# Fitting helices to a sheet: a minibinder for anthranilate phosphoribosyltransferase

The exposed face of a β-sheet poses an awkward chemical problem. Aromatic and aliphatic side chains lie beside charged ones, and the bordering loops present backbone groups that would otherwise hydrogen-bond with water. A binder has to make up for whatever water it displaces.

Here the site belonged to an anthranilate phosphoribosyltransferase protein from Nitrososphaerota, possibly a single domain of it, and the binder was a helical design of 79 residues. All structures and effects on binding were computed rather than measured, so they may be mistaken.

Target sequence: MTDAYVMLNCELGAEAEIVEKLKELEQVVDVFETIGTHDMLVKLQAENFEKIREIVSWNIQKLDKVRSTATLIKKDN

Starting binder: DRVLDTLEDIIKIHMEQAEEEDEETVDMIKDLLLLYAKENGKDIEEIREIFERIYNSSGSYRSFLSRMLKLVRKLMEEQ

In silico complex, binder last:
């Protein structure tokens, strides 16, 4: 299993909608609605690095009103 | 506290994996620390000032991460 953290920004007012859609994903372990530079931080857990990148590219970055993302992936032992 | 647990994990990942300072990770740490303050009724501006003091007074990225980890662990003990 591989853990990752995705920071994202979204259009103003879209936060709740995006949180709901993210929580539909099996691999989303938690969502933190942050204050500061980004609107939220998403904790992911998936089989491997390739699966994490697929989720970010197709399930998160493609969400309507998501403006930008940045991903930290925890390297497996 | 799930926010503090996440902060500790992110800091440890970077202490183990990072070759150089990563602005996005610094932003992750700051944003989560501010969220911790909000959720626990702490003075957000005071916490922001503590973050800025540690960041600006650290002589290296690893020193910054080490001092932030100590802060996070101290906050965990106060839970």
């Amino acid at each position: 299993m591989t853990d990752a953290y995705v920071m994202l920004n979204c259009e103003l007012g879209a936060e709740a909608e995006i949180v709901e859609k993210l929580k539909e994903l099996e691999q989303v372990v938690d969502v933190f609605e942050t204050i500061g530079t980004h609107d939220m931080l998403v904790k992911l857990q998936a089989e491997n690095f390739e699966k994490i990148r697929e989720i970010v590219s197709w399930n998160i970055q493609k969400l309507d009103k998501v403006r930008s993302t940045a991903t930290l992936i925890k390297k497996d032992n | 506290d799930r926010v503090l647990d996440t902060l500790e994990d992110i800091i440890k990942i970077h202490m183990e994996q990072a070759e150089e300072e990563d602005e996005e990770t610094v932003d992750m740490i700051k944003d989560l620390l501010l969220l911790y303050a909000k959720e626990n009724g702490k003075d957000i501006e005071e916490i922001r000032e503590i973050f800025e003091r540690i960041y600006n007074s650290s002589g290296s990225y690893r020193s910054f991460l080490s001092r932030m980890l100590k802060l996070v662990r101290k906050l965990m003990e106060e839970q």

In the starting model, binder helix 1 lay across the target's Phe32, Tyr5 and Leu72. Helix 2 covered the target's Met7 and Leu41 and followed its loop from Thr34 to His38. In each round, a script made one or more swaps in the running best.

## 1. I13S

With I13S, the design ranked far worse than the start. Binder Ile13, on helix 1, had rested against the target's Tyr5, Leu72 and Lys74, whereas serine reached only Lys74. Nearby, binder Ile10 lost target Leu72, and binder Gln17 lost its hydrogen bond to target Ile73. A small polar side chain probably left this greasy patch poorly covered.

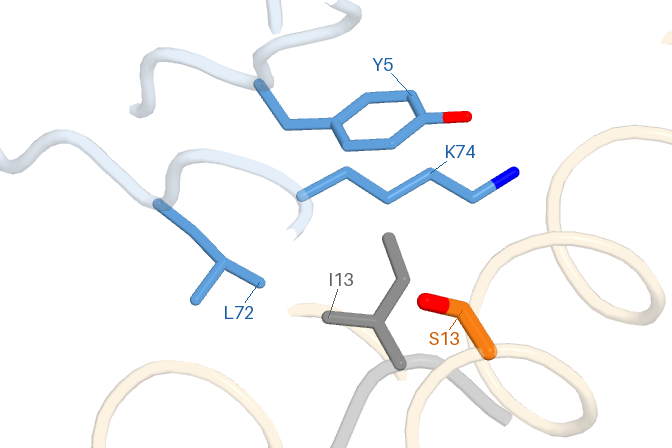
I13S beside target Tyr5, Leu72 and Lys74, with the old side chain in gray, the new one in orange and target residues in blue. Here and below, any dashes link polar atoms that lie close in one sampled model; only those that persist from model to model count as bonds in the text.

## 2. L35E

Predicted affinity fell sharply with L35E. Leu35, on binder helix 2, had leaned on the target's Phe32, and the variant could not be placed reliably on the target. The likely cause was the cost of burying a carboxylate against an aromatic ring.

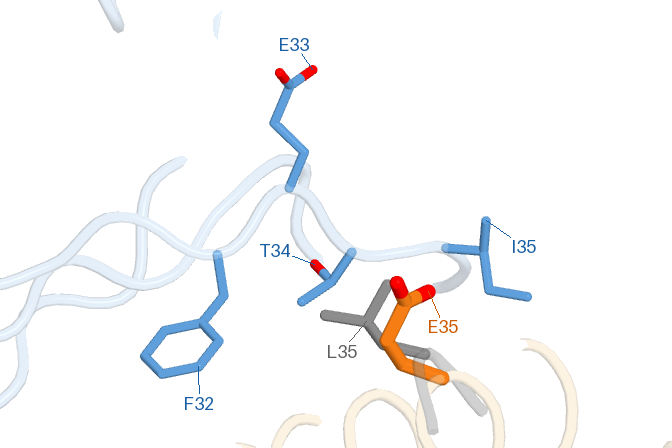
L35E with target Phe32, Glu33, Thr34 and Ile35.

## 3. R2Q/Q17E/I44V

The triple swap R2Q/Q17E/I44V ranked far worse. Binder Arg2 had formed a salt bridge with target Asp30, binder Gln17 had hydrogen-bonded to the backbone of target Ile73 and Lys75, and binder Ile44 had only grazed target Ile35. No dependable binding mode emerged. Removing the positive charge or the amide's hydrogen-bond donor could each have hurt.

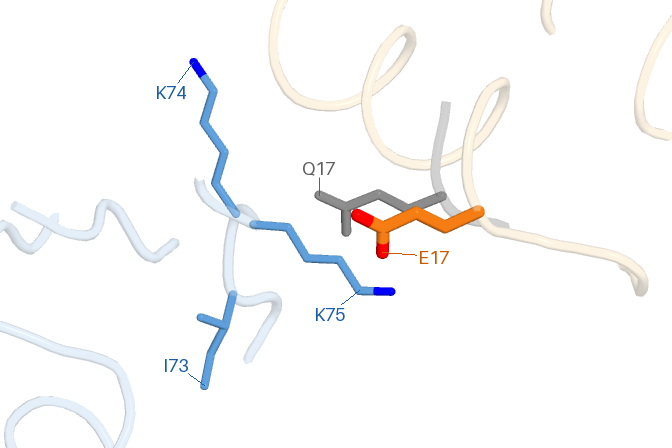
Q17E next to target Ile73, Lys74 and Lys75.

## 4. R2Q/I13E/L35F

R2Q/I13E/L35F sent predicted affinity steeply down and left the binder's position uncertain. The swaps removed the charge paired with target Asp30, put an acid where isoleucine had covered target Tyr5 and Leu72, and set a bulkier ring opposite target Phe32. Their effects could not be separated.

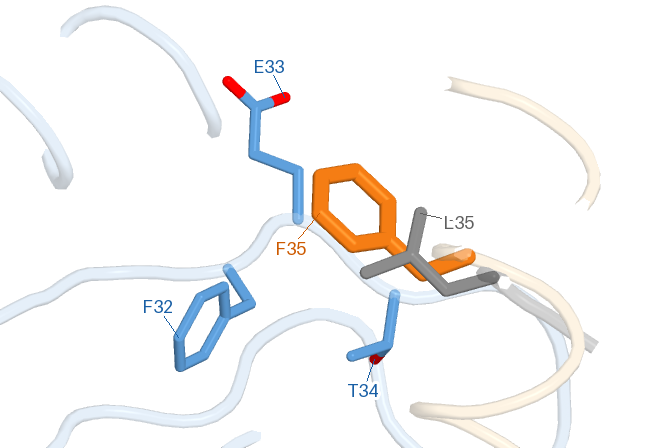
L35F facing target Phe32, Glu33 and Thr34.

## 5. T6W/D31K/K38A

The design carrying T6W/D31K/K38A ranked far worse. On helix 1, Trp6 kept threonine's contacts with target Tyr5 and Phe32 and spread to Asp30, Leu41, Val42 and Lys43. Binder Ala38 still touched target Ile35.

On helix 2, however, Asp31 had accepted hydrogen bonds from the backbone of target Thr37 and His38. Lysine traded these for a salt bridge with target Asp39, and neighbouring contacts disappeared. Losing that hold on the loop may have outweighed the gains, though the bulky tryptophan could also have been responsible.

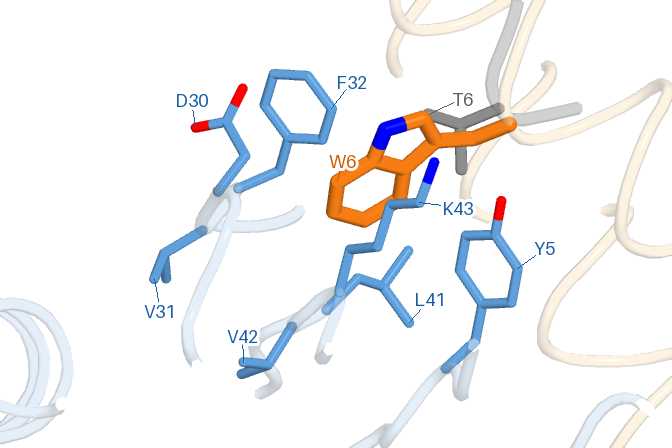
T6W among target Tyr5, Asp30, Phe32, Leu41 and Lys43.

## 6. R2K/D9N/M28P

A large fall in predicted affinity followed R2K/D9N/M28P. Binder Lys2 preserved the salt bridge to target Asp30, but binder Asn9 lost the hydrogen bond to target Tyr5. Binder Met28 had spanned the target's Met7, Leu41 and Leu72, while proline met only Met7. Since proline also tends to disrupt helices, it was a plausible culprit.

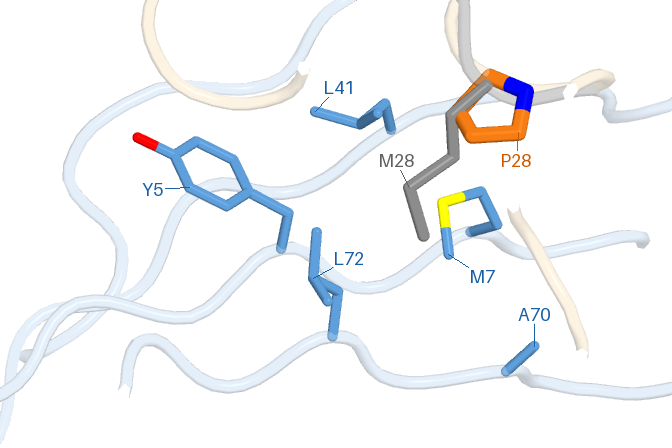
M28P near target Met7, Leu41 and Leu72.

## 7. I10S/L34E/L35V

I10S/L34E/L35V ranked far worse, and the modelled complex was too uncertain to interpret. Binder Ile10 had covered target Tyr5 and Leu72, while binder Leu34 and Leu35 had met target Ile35 and Phe32, respectively. Making these side chains smaller or more polar presumably weakened the hydrophobic faces of both helices.

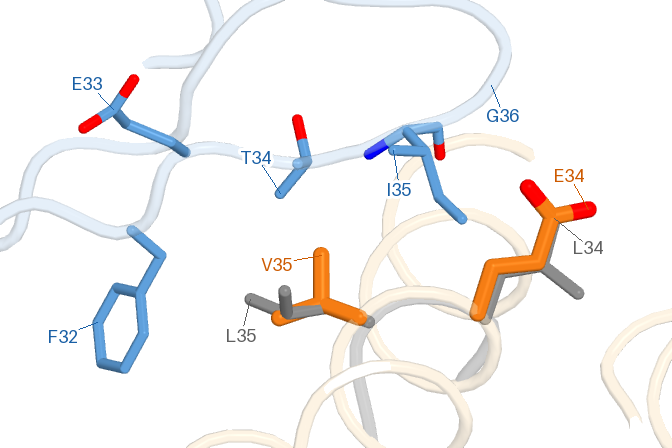
L35V and L34E, laid onto the earlier design's pose, with target Phe32 through Gly36.

## 8. R2I/I13V/M28S

Predicted affinity dropped heavily with R2I/I13V/M28S, and no trustworthy placement was found. Isoleucine could not replace arginine's salt bridge to target Asp30, and the other swaps shortened side chains that had shared target Leu72. Any of these might have mattered. The starting design remained the running best.

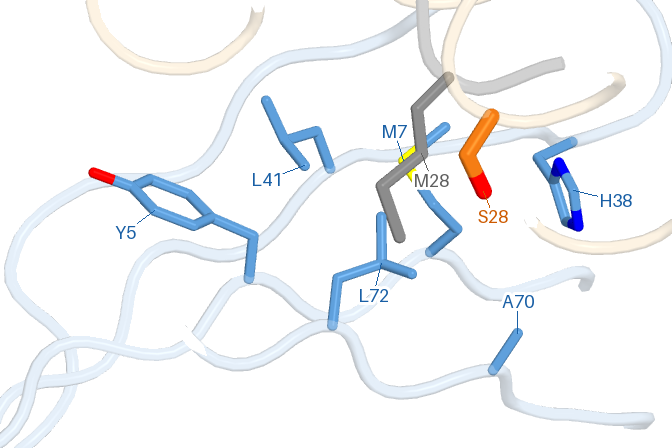
M28S opposite target Met7, Leu41 and Leu72.

## 9. D9E

With D9E, predicted affinity rose. Asp9, on binder helix 1, had hydrogen-bonded to target Tyr5 but sat near the like charge of target Asp3. Glutamate, longer by one methylene, kept the hydrogen bond, shed the close approach to Asp3 and formed a salt bridge with target Lys43. The extra reach apparently turned a repulsion into an attraction. D9E was carried forward in the new running best.

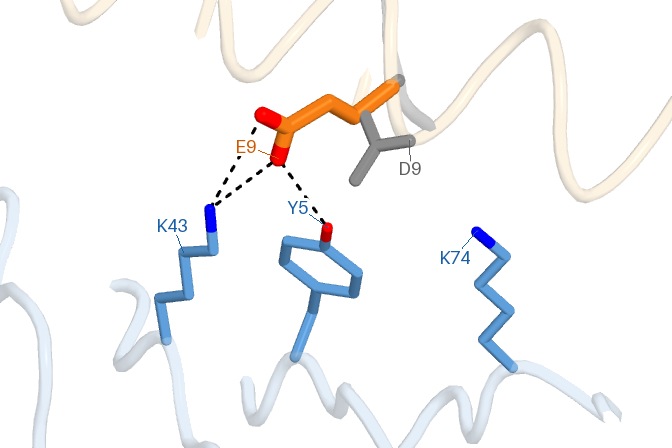
D9E with target Tyr5, Lys43 and Lys74.

## 10. Y61F

Y61F ranked far worse than the new running best. Neither side chain at this position on binder helix 4 made lasting contact with the target. Elsewhere, binder Gln17 lost its hydrogen bond to target Ile73, and binder Ile44 left target Ile35. The contacts did not explain how removing a distant hydroxyl did this.

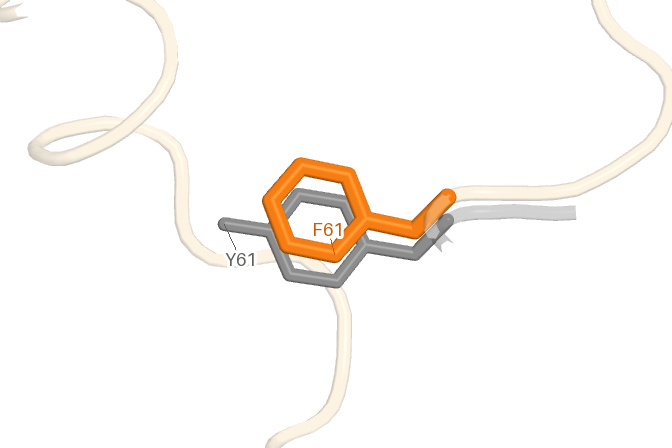
Y61F, with no target residue close enough to be drawn.

## 11. Q17D

Predicted affinity fell with Q17D. Binder Gln17 had hydrogen-bonded to the backbone of target Ile73 and Lys75, but aspartate held no steady contact. It is shorter and cannot donate a hydrogen bond to a backbone carbonyl. Glutamate in round 3 also lacked a donor, consistent with a preference for the amide.

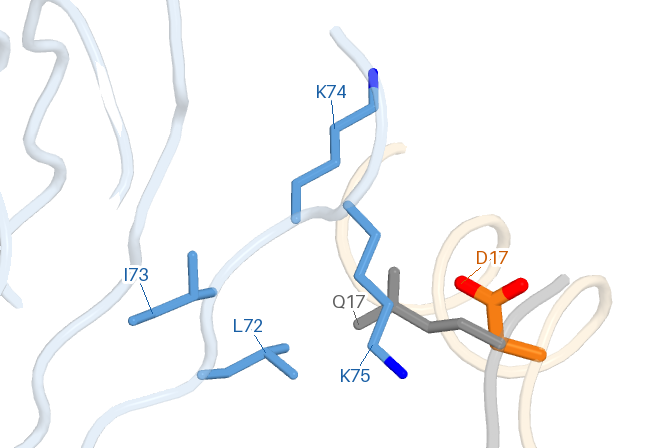
Q17D alongside target Leu72 through Lys75.

## 12. R2Y/E9L/H14D

R2Y/E9L/H14D, all on helix 1, ranked worse. Binder Tyr2 stayed against target Phe32 but replaced the salt bridge to Asp30 with a hydrogen bond. Binder Leu9 only brushed target Tyr5 and Lys43, and binder Asp14 scarcely reached target Leu72, where histidine had rested. The lost ion pairs probably contributed.

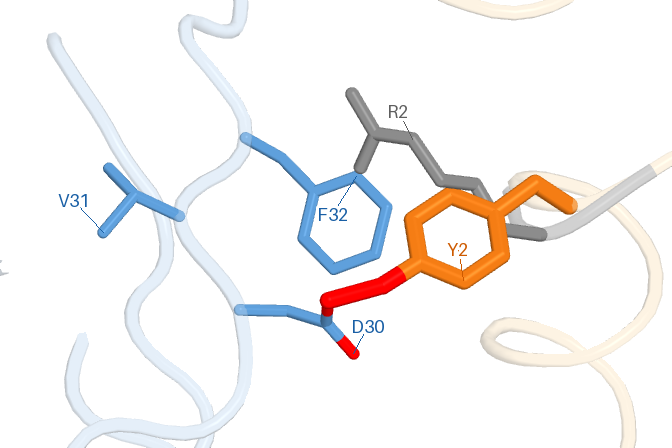
R2Y beside target Asp30, Val31 and Phe32.

## 13. L32I

Under L32I, predicted affinity fell. Leu32, on binder helix 2, had touched both Phe32 and Leu41 of the target, while isoleucine retained only Leu41. New hydrogen bonds elsewhere, including to target His38, did not compensate. Branching closer to the backbone seemed to deny the side chain the shape needed to reach the ring.

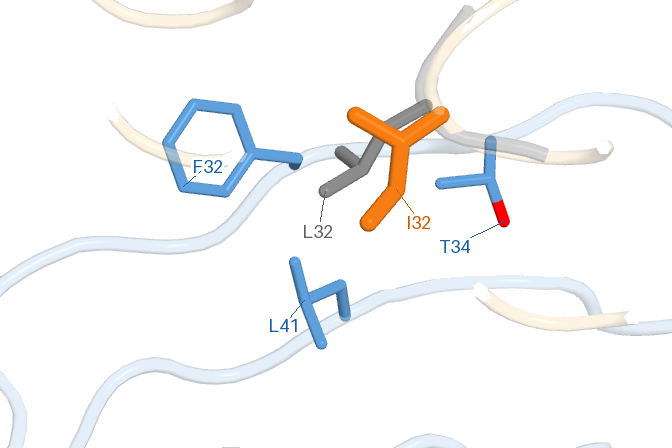
L32I with target Phe32, Thr34 and Leu41.

## 14. R2N/E24L/D27A

The combination R2N/E24L/D27A ranked far worse. Binder Leu24 added target Met7 and Thr71 to the existing contact with Ala70. Meanwhile, binder Ala27 nearly lost target Met7 and Thr37, and binder Asn2 offered target Asp30 a hydrogen bond in place of a salt bridge. Helix 1 also lost contacts with target Leu72 and Ile73, so the added packing appeared insufficient to offset the losses.

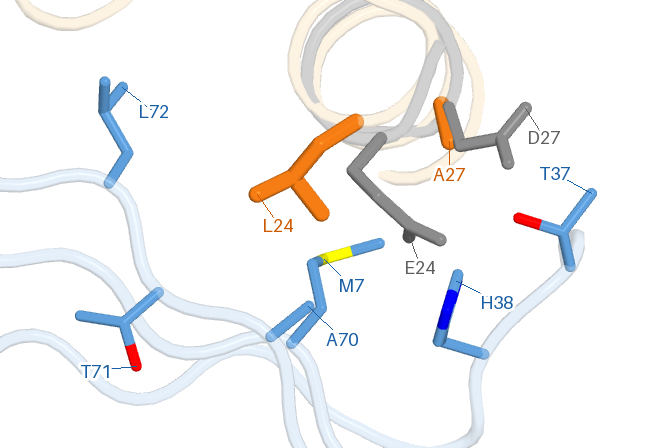
E24L and D27A near target Met7, Thr37, Ala70 and Thr71.

## 15. I44K

I44K lowered predicted affinity. In the running best, Ile44 on binder helix 3 lay against target Ile35, which lysine only skimmed. A charged side chain was probably a poorer neighbour for this nonpolar loop residue.

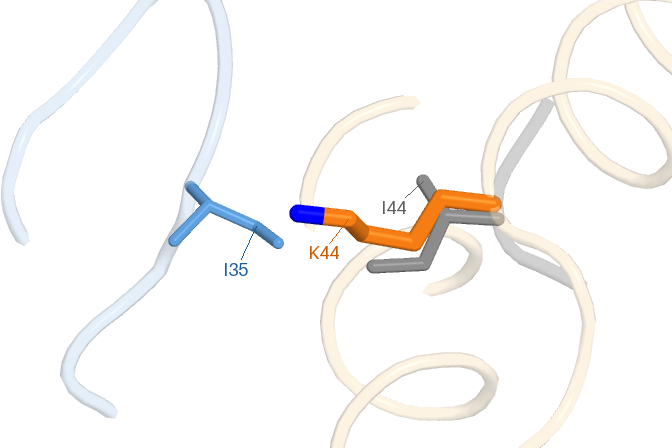
I44K next to target Ile35.

## 16. M28Y/D31I/L32F

With M28Y/D31I/L32F, the design ranked far worse and had no reliable docking arrangement. Isoleucine could not reproduce binder Asp31's hydrogen bonds to the backbone of target Thr37 and His38. The new rings may also have crowded the surface around target Leu41, which binder Met28 and Leu32 had both touched.

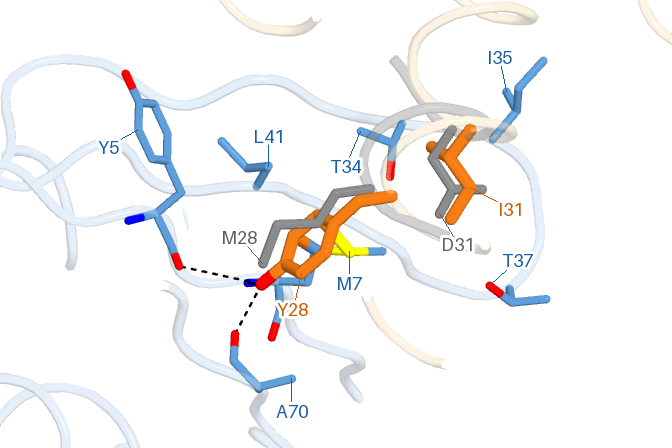
D31I and M28Y among target Tyr5, Met7, Thr34, Thr37 and Leu41.

## 17. E9Y

Predicted affinity plunged with E9Y. Binder Glu9 had linked target Tyr5 and Lys43, but the variant's placement was too doubtful to show new contacts. A large, neutral ring could not supply the salt bridge and perhaps fitted poorly.

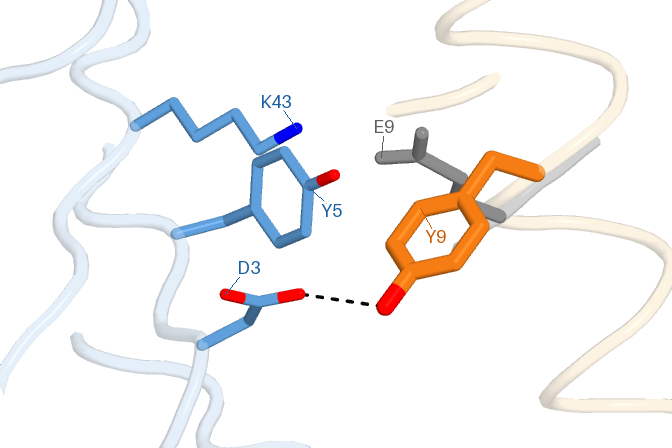
E9Y with target Asp3, Tyr5 and Lys43.

## 18. E24D/L32M/L34Q

E24D/L32M/L34Q, all on helix 2, ranked better and became the running best. Binder Asp24 still met target Ala70. Binder Met32 kept target Phe32 and Leu41 and added Thr34, while binder Gln34 stayed against target Ile35 and gained a hydrogen bond to its backbone.

Binder Asp31 and Leu35 also gained loop contacts, although some packing elsewhere was lost, including binder Ile44 on target Ile35. A closer fit to the loop may explain the rise, but no single swap could be credited.

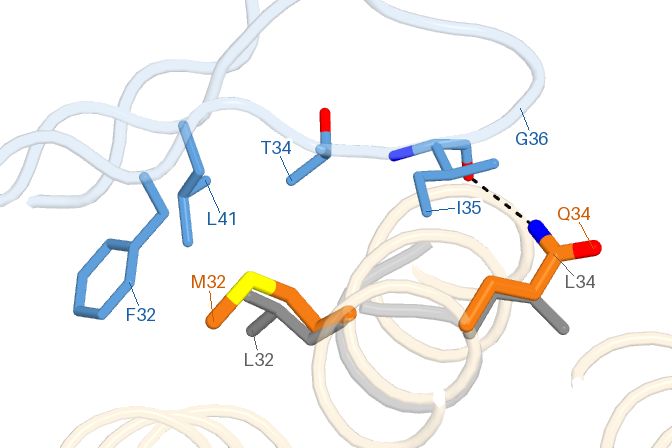
L32M and L34Q with target Phe32, Thr34, Ile35, Gly36 and Leu41.

## What this target wants from a binder

The overall best design carried D9E/E24D/L32M/L34Q. It ranked far better than the start, and its interface was predicted with confidence.

Final binder: DRVLDTLEEIIKIHMEQAEEEDEDTVDMIKDMLQLYAKENGKDIEEIREIFERIYNSSGSYRSFLSRMLKLVRKLMEEQ

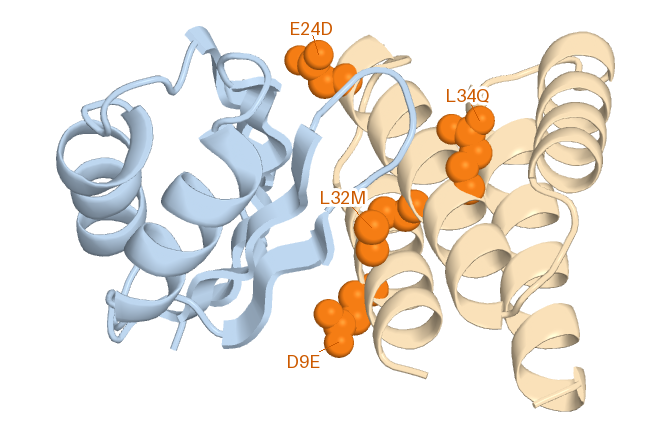
The final complex, with the target in pale blue, the binder in pale orange and side chains that differ from the start as orange spheres.

The predictions favored a nonpolar centre. Binder Ile10 and Ile13 covered target Tyr5 and Leu72, while binder Met28, Met32 and Leu35 together covered target Met7, Leu41 and Phe32. Single swaps gave the clearest evidence at binder positions 13 and 35, where polar replacements fared badly, and at 32, where even leucine's isomer ranked worse.

Around that centre, they favored polar groups with suitable reach: binder Glu9 for target Tyr5 and Lys43, and binder Gln17 for the backbone of target Ile73 and Lys75. Binder Arg2 paired with target Asp30, and binder Asp31 and Gln34 held the backbone of the target loop around Gly36, although these positions were changed only in combination.

The predictions disfavored shrinking or charging the central side chains, giving up salt bridges or backbone hydrogen bonds, placing lysine at binder position 44, and removing the hydroxyl of binder Tyr61. Combinations that put proline or new aromatic rings on helix 2 also ranked poorly. The swaps that accompanied higher predicted affinity kept the hydrophobic cover and added polar contacts at its rim.